The target is a family 18 glycosyl hydrolase, a putative chitinase from Streptomycetaceae.

Target sequence: MTSGYGIGLYAQGLFDTDDNATNRAALAALSGSGFTDLILFTLHVHPSGDLYLGDHVIARDGKIVYLWKDTQNPSFPELVKGLRAGGFRNVLFSIGFGGPPTPEDWQHIQDLLDRGQARVLAANFKAVADWTGVDGYDFDCEEDVRTSTIADMATLLAPFGASGVITLCPYDKMDWWLDCLAEIHQRHGNQLVRGLNLQVYGGAIPGDWLTALSAAKARTGVRDPAGFLSTGYLVAPPAALCPEFAEDGRLGLRSGFLWQYGSFDRTPKEYAAAVRDGLSGGPCA

Starting minibinder: DEREYRRLKREVERFIDRNLGKDPEETYRYLAEELYRRLPDLIYMERMIQFSAFILMRRAGFEEAERFLEIARRFLRERGIDIL

Here is the predicted structure of the unmutated complex.
């Protein structure tokens, strides 16, 4: 049952602290919860190409410089490894999102690419992936950039991470995102993107996206549209979430996610169960 | 239904843009009340409330989105509905 389902969770600011007790408590709560995918939110891109997590530079000049006071902060590699030991198949870093208070992450990426500075981006994203051990990156682009910027970054970052995973995180502009997928497929003869984390709370209609992906299989190289989509909702009571995922499960979708871990007022296990039970057609409490 | 959900998205964006910076207890409660009135299907009402929170997050940040959700939650709980 669970082997065929993706149960995802965004986590804002998770592990962005030198407090080992807090980090270990979060790891303990998530281990064995039933979530299969974690997306660490989020890396911000400075105009220089430096990468930030929260208020801290995490990578500069291809080096990790993530310091708290005078000490290298903290066991990201061990925490990510711990998540995998706790049942997570994928742990990704998100990139973006270009909203308040940091409104221009993807514009900065585009400007760097336009200036011939892809090597700065590659060095820093490689450093983060190598150090943390994440499986890859989630592209949360909520800005007006060219489709070629998405395709360039997919090409640039695909070699990085333990599994080379790339996901996209759309909420609108369906034809534009399909064009991004088509461009990646055309460049490589295959699809580098593993899935779409579709923000239903952002107004996306899952059936429309499923229909559009199904119609675009040849040009995008997406072989399994229903397995490619993961539908996402804001944290709410598990009893309210389960029917949302049941609607999506009736469309044949097999993955879903929640925004976000910091909003939980129940155990992670209860939330993961709501996602899985809804998608699989189980009874909703 | 889904058709009303599609129609309301533009209306919600416009309402939020017109009312940024006004009293949250008045404007956010009014919005929640209108969505409740116009969307009898709880799944679509919840989706539109989440969409409203998303638009607020993009326009004004995470704190304003959370304020709207709290006001909407309070409004619905007064009516015996616990979906937020």
């Amino acid at each position: 049952m669970t082997s065929g389902y993706g149960i995802g969770l965004y986590a804002q600011g998770l592990f962005d602290t030198d407090d080992n007790a807090t980090n270990r408590a979060a790891l303990a709560a998530l281990s064995g919860s039933g979530f299969t995918d974690l997306i660490l939110f989020t890396l911000h891109v400075h105009p220089s190409g430096d990468l930030y997590l929260g208020d801290h530079v995490i990578a500069r000049d291809g080096k990790i410089v993530y310091l708290w006071k005078d000490t290298q902060n903290p066991s990201f590699p061990e925490l990510v490894k711990g998540l995998r030991a706790g049942g997570f198949r994928n742990v990704l870093f998100s990139i973006g999102f270009g909203g308040p208070p940091t409104p221009e992450d993807w514009q900065h990426i585009q400007d760097l690419l336009d200036r011939g500075q892809a090597r700065v981006l590659a060095a820093n994203f490689k450093a983060v992936a190598d150090w943390t051990g994440v499986d890859g990156y989630d592209f949360d682009c909520e800005e007006d950039v060219r489709t070629s910027t998405i395709a360039d970054m997919a090409t640039l970052l695909a070699p990085f991470g333990a599994s080379g995973v790339i996901t996209l995180c759309p909420y609108d502009k369906m034809d534009w995102w399909l064009d991004c997928l088509a461009e990646i497929h055309q460049r490589h003869g295959n699809q580098l993107v593993r899935g779409l984390n579709l923000q239903v709370y952002g107004g996306a209609i899952p059936g429309d996206w499923l229909t559009a992906l199904s119609a675009a299989k040849a040009r995008t190289g997406v072989r399994d549209p229903a397995g490619f989509l993961s539908t996402g909702y804001l944290v709410a009571p598990p009893a309210a979430l389960c029917p949302e995922f049941a609607e999506d499960g009736r469309l044949g979708l097999r993955s879903g996610f929640l925004w976000q871990y910091g909003s939980f007022d129940r155990t992670p296990k209860e939330y993961a169960a709501a996602v899985r039970d809804g998608l699989s057609g189980g009874p909703c409490a | 239904d889904e058709r009303e959900y599609r129609r309301l998205k533009r209306e919600v964006e416009r309402f939020i843009d017109r009312n940024l910076g006004k009293d949250p207890e008045e404007t956010y409660r009014y919005l929640a009340e209108e969505l409740y009135r116009r969307l009898p299907d709880l799944i679509y009402m919840e989706r539109m409330i989440q969409f409203s929170a998303f638009i607020l997050m993009r326009r004004a940040g995470f704190e304003e989105a959370e304020r709207f959700l709290e006001i909407a939650r309070r409004f619905l709980r007064e009516r015996g509905i616990d979906i937020l």

All structures and binding effects described here are computed estimates that no experiment has tested.

The first candidate is F51K+L69V. The binder's Phe51, in helix 3, rests against target Gly202 and Gly203, while Leu69 in helix 4 grazes target Leu234. The pair is predicted to impair binding severely, and no reliable bound arrangement emerges. Glycines leave backbone exposed, which probably suits a flat ring better than a charged lysine, though L69V may share the blame.

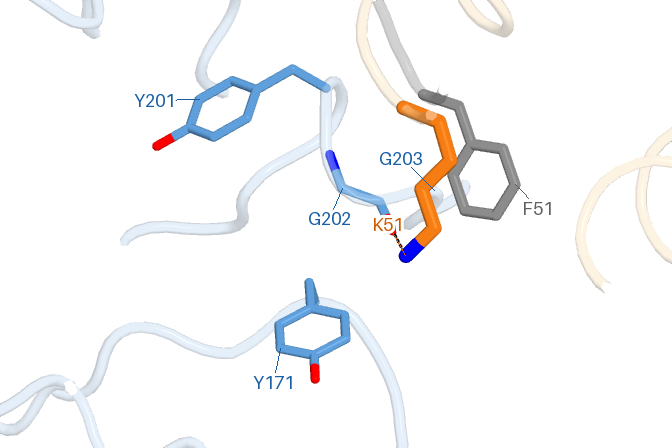
F51K near target Gly202 and Gly203, with the old side chain gray, the new one orange and target residues blue. Each close-up shows one of several predicted models, with close polar atoms joined by dashes; the text goes by what most predictions agree on, which may be fewer bonds.

Next comes E2D+A53R. Glu2 in binder helix 1 lies near the like-charged target Asp208, and Ala53 in helix 3 brushes target Leu234. This candidate ranks far below the starting design, and its placement is uncertain. Aspartate retains the negative charge, and arginine may be too bulky for the alanine's space.

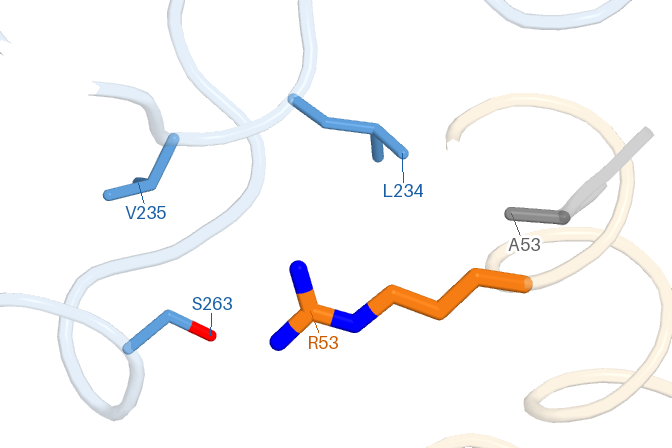
A53R beside target Leu234, Val235 and Ser263.

E2I+F51S removes the acid near target Asp208 and replaces the ring covering the target's glycine pair. Binding is predicted to be much worse, with no dependable contacts to inspect. Any relief of repulsion is plausibly outweighed by how little surface serine can cover.

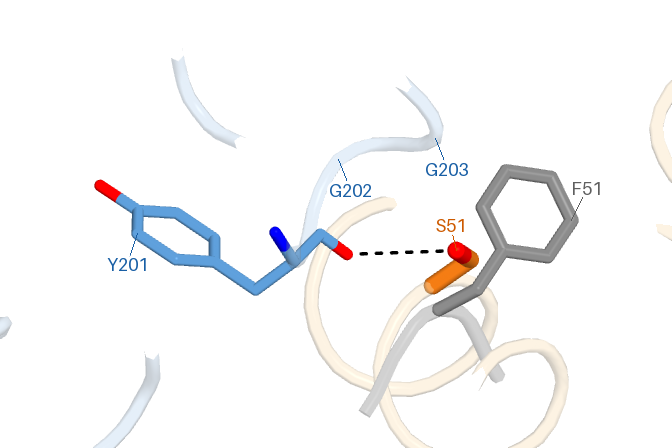
F51S with target Tyr201, Gly202 and Gly203.

In binder helix 4, F62H+E66S changes a ring nestled against target Gln12, Phe97 and Trp259, and a glutamate that skims target Ser263. The edits are expected to hurt considerably. Neither new residue keeps a stable contact with the target, but the pair cannot show which change matters.

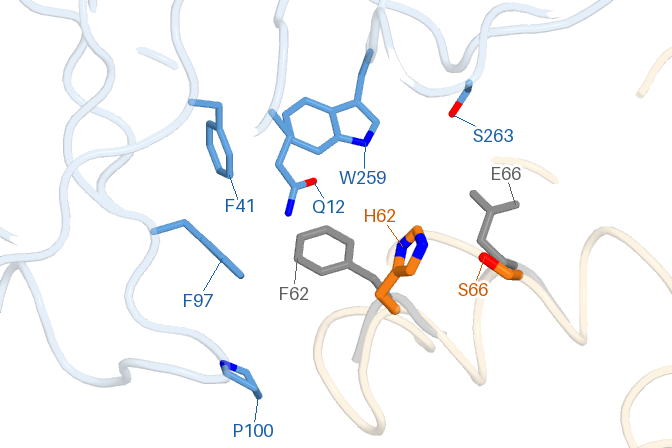
F62H+E66S among target Gln12, Phe97, Trp259 and Ser263.

I43M+F54W alters helix 3. Binder Ile43 lightly touches target Pro243, Glu244 and Glu247, while binder Phe54 sits against target Tyr171, Tyr201 and Gly202. The candidate ranks far lower and cannot be placed with confidence. Tryptophan may be too large for the space by the tyrosines, although its effect is not separated from methionine's.

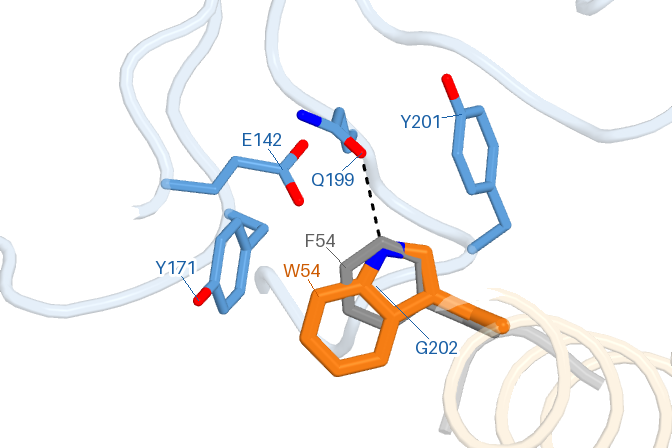
F54W next to target Tyr171, Tyr201 and Gly202.

F54I+L84W puts a branched side chain in place of that tyrosine-facing ring and enlarges the binder's terminal Leu84, which grazes target Ala236 and Pro237. This is predicted to diminish binding sharply. The docking is unreliable, but isoleucine perhaps lacks the broad face needed against the tyrosines.

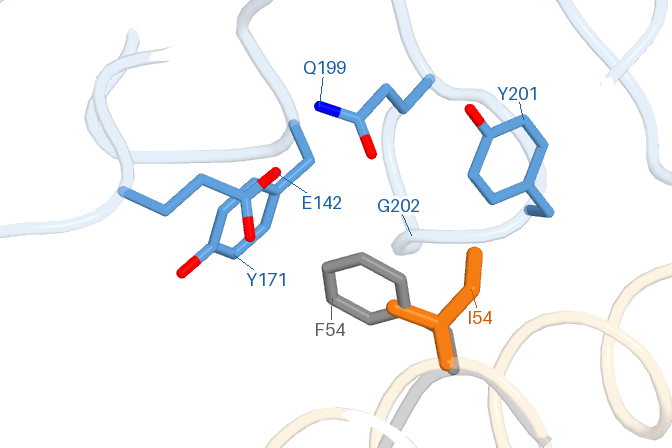
F54I, overlaid on the earlier design's pose, near target Tyr171, Tyr201 and Gly202.

Y5W+K9R edits helix 1, where binder Tyr5 leans on target Ile205 and binder Lys9 contacts target Gly203 and hydrogen-bonds to its backbone. The pair is predicted to improve binding and becomes the running best. Trp5 has no lasting target contact, Arg9 stays against Gly203 without the hydrogen bond, and binder Glu66 gains a hydrogen bond to target Ser263. Arginine's flat end may suit the exposed backbone, but these contacts do not clearly explain the gain.

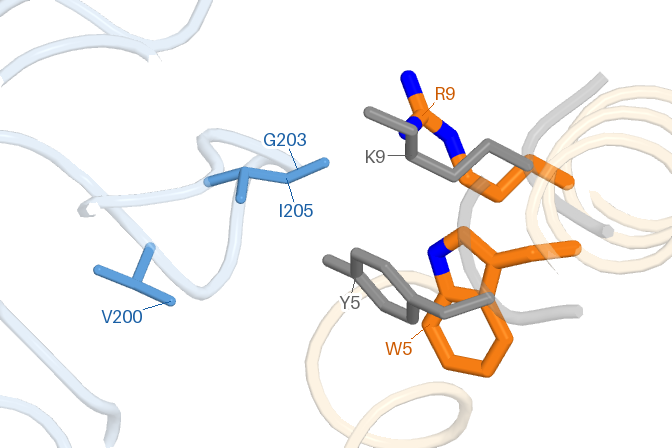
Y5W+K9R around target Val200, Gly203 and Ile205.

On that background, R47N+D82I replaces helix 3's Arg47, salt-bridged to target Glu244 and Glu247, and the binder's loop residue Asp82, which just reaches target Pro237 and Arg266. Predicted binding falls steeply. Asn47 only brushes Glu244, and Ile82 remains marginal at Pro237. The lost salt bridges are the likely cause, since asparagine offers this acidic patch neither reach nor positive charge.

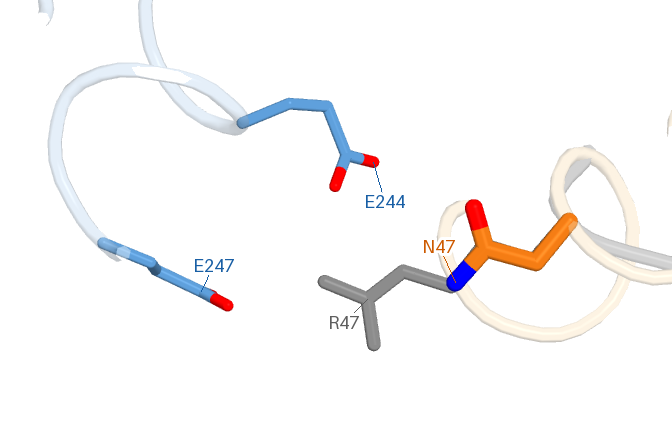
R47N facing target Glu244 and Glu247.

F54V+M57L changes the binder's ring against target Tyr171, Tyr201 and Gly202, along with helix 3's Met57, which now rests on target Trp259. The candidate is predicted to bind far worse than the running best, and its position is unresolved. Valine, like isoleucine, may cover too little of the tyrosines, while leucine could fit differently from flexible methionine.

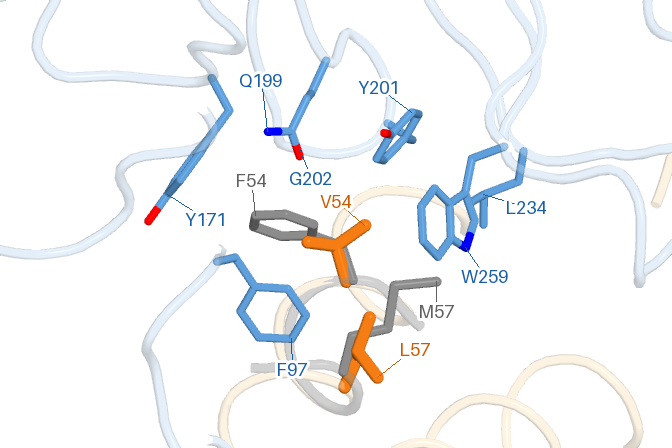
F54V+M57L with target Phe97, Tyr171, Tyr201 and Trp259.

Q50L+F51H edits two neighbors in helix 3. Binder Gln50 lies against target Tyr201 and Leu234, hydrogen-bonding to the latter's backbone, and binder Phe51 covers target Gly202. The pair is expected to hurt badly and yields no trustworthy complex. Leucine's side chain cannot make that hydrogen bond, and histidine is more polar than phenylalanine, so either could contribute.

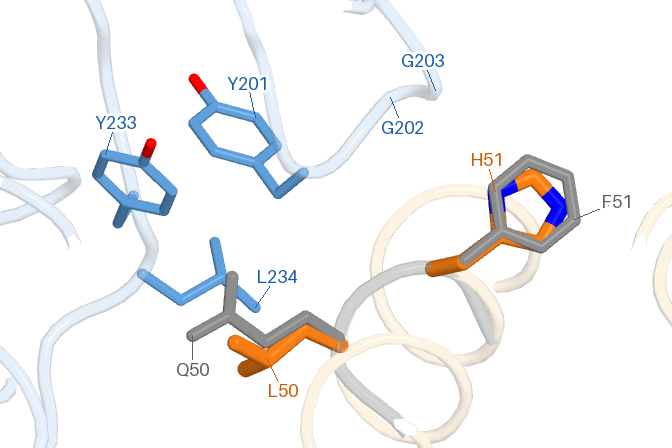
Q50L+F51H, overlaid on the earlier design's pose, beside target Tyr201, Gly202 and Leu234.

E46L is a single edit in helix 3, where the binder's glutamate sits close to target Glu244. It is predicted to boost binding and joins Y5W+K9R in the running best. Leu46 settles against target Ala240 and Glu244. Binder Ile43 now engages target Pro243 and Glu244, and binder Ile83 meets Ala240, although Met57 leaves target Trp259 and Glu66 loses its bond to target Ser263. Exchanging charge repulsion for nonpolar contact probably lets this end of the helix sit more snugly.

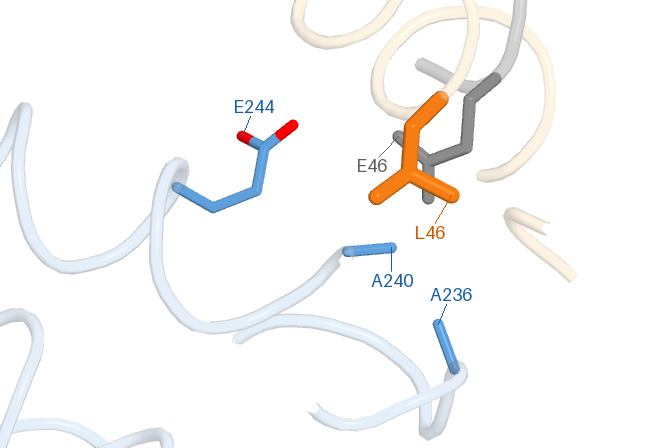
E46L near target Ala236, Ala240 and Glu244.

Q50F+F54E replaces the binder's hydrogen bond partner for target Leu234 and its ring against target Tyr171 and Tyr201. The result ranks far lower, without a convincing binding mode. Losing the hydrogen bond and pushing a charge into an aromatic site are both plausible costs.

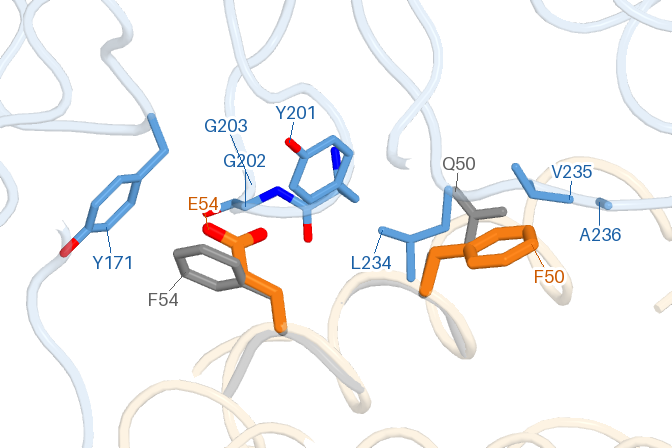
Q50F+F54E among target Tyr171, Tyr201, Gly202 and Leu234.

W5Y+M48A restores tyrosine where binder Trp5 only skims target Ile205, and shortens helix 3's Met48, which has no persistent target contact. The candidate is predicted to bind better and becomes the running best, retaining Arg9 and Leu46. Binder Tyr5 and Arg6 now rest on Ile205, Arg47 reaches target Val200, and Met57 meets target Phe97, while Phe62 loses contact with target Phe41. Tyrosine may fit better, or alanine may let the helices settle, but neither edit is tested alone.

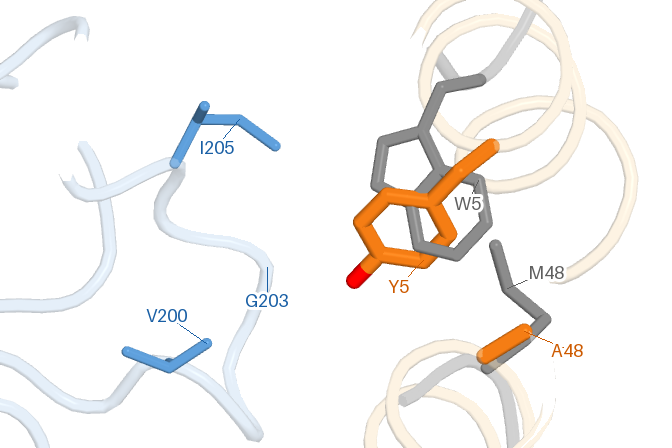
W5Y+M48A, shown with target Val200, Gly203 and Ile205.

F62S removes the helix 4 ring that touches target Gln12, Phe97 and Trp259. Predicted binding is essentially unchanged, and the running best stays. Ser62 makes no sustained target contact, and binder Met57 and Arg58 lose their packing against target Phe97 and Tyr171, respectively. The contacts do not explain this tolerance. It suggests that the earlier drop with F62H+E66S came from histidine specifically, from E66S or from their combination.

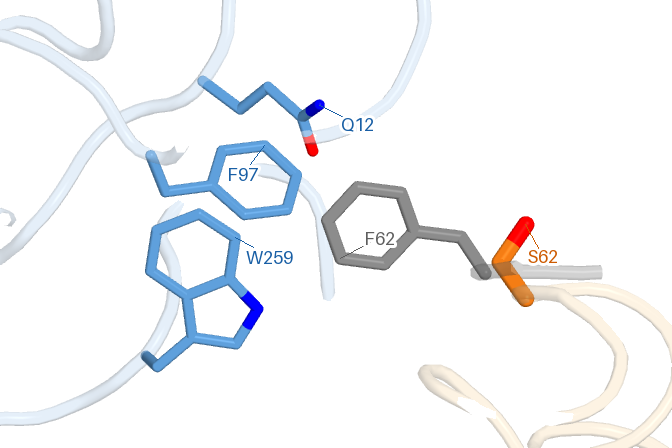
F62S beside target Gln12, Phe97 and Trp259.

The overall best design carries K9R+E46L+M48A, with position 5 back to tyrosine. It ranks far above the start, and its interface is predicted with confidence.

Final sequence: DEREYRRLRREVERFIDRNLGKDPEETYRYLAEELYRRLPDLIYMLRAIQFSAFILMRRAGFEEAERFLEIARRFLRERGIDIL

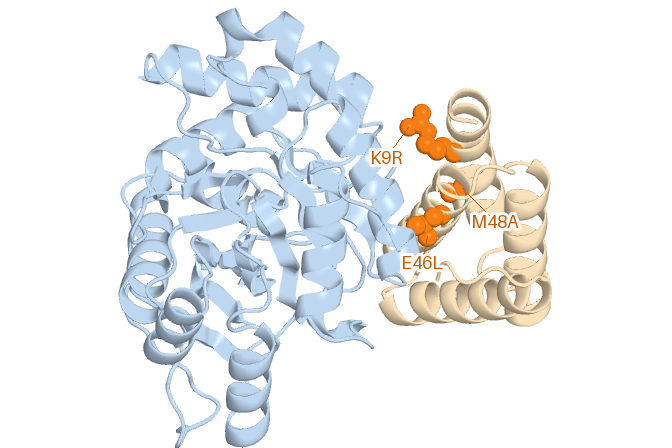
The final complex, with the target pale blue, the binder pale orange and side chains that differ from the start as orange spheres.

The predictions favor a binder whose helix 3 covers the target's tyrosines and exposed glycine backbone. That means phenylalanine at 51 over target Gly202 and Gly203, phenylalanine at 54 against target Tyr171 and Tyr201, and glutamine at 50 bonding to the backbone of target Leu234. Every candidate that changes these ranks far lower, though always with two edits at once.

At the target's acidic patch, the predictions favor a nonpolar leucine at 46 and a long, positive arginine at 47, which in the final model pairs with target Glu244 and Asp248. Binder Arg6 and Arg58 likewise meet target Asp208 and Glu142, although neither is varied. Binder Tyr5 and Arg9 hold target Ile205 and Gly203, with Arg9 now hydrogen-bonding to the backbone, while the ring at 62 appears dispensable. The changes to avoid, on these predictions, are an acid at 46, a short neutral residue at 47, polar replacements at 51, a different size or charge at 54, loss of the hydrogen bond at 50, and possibly bulk at 53.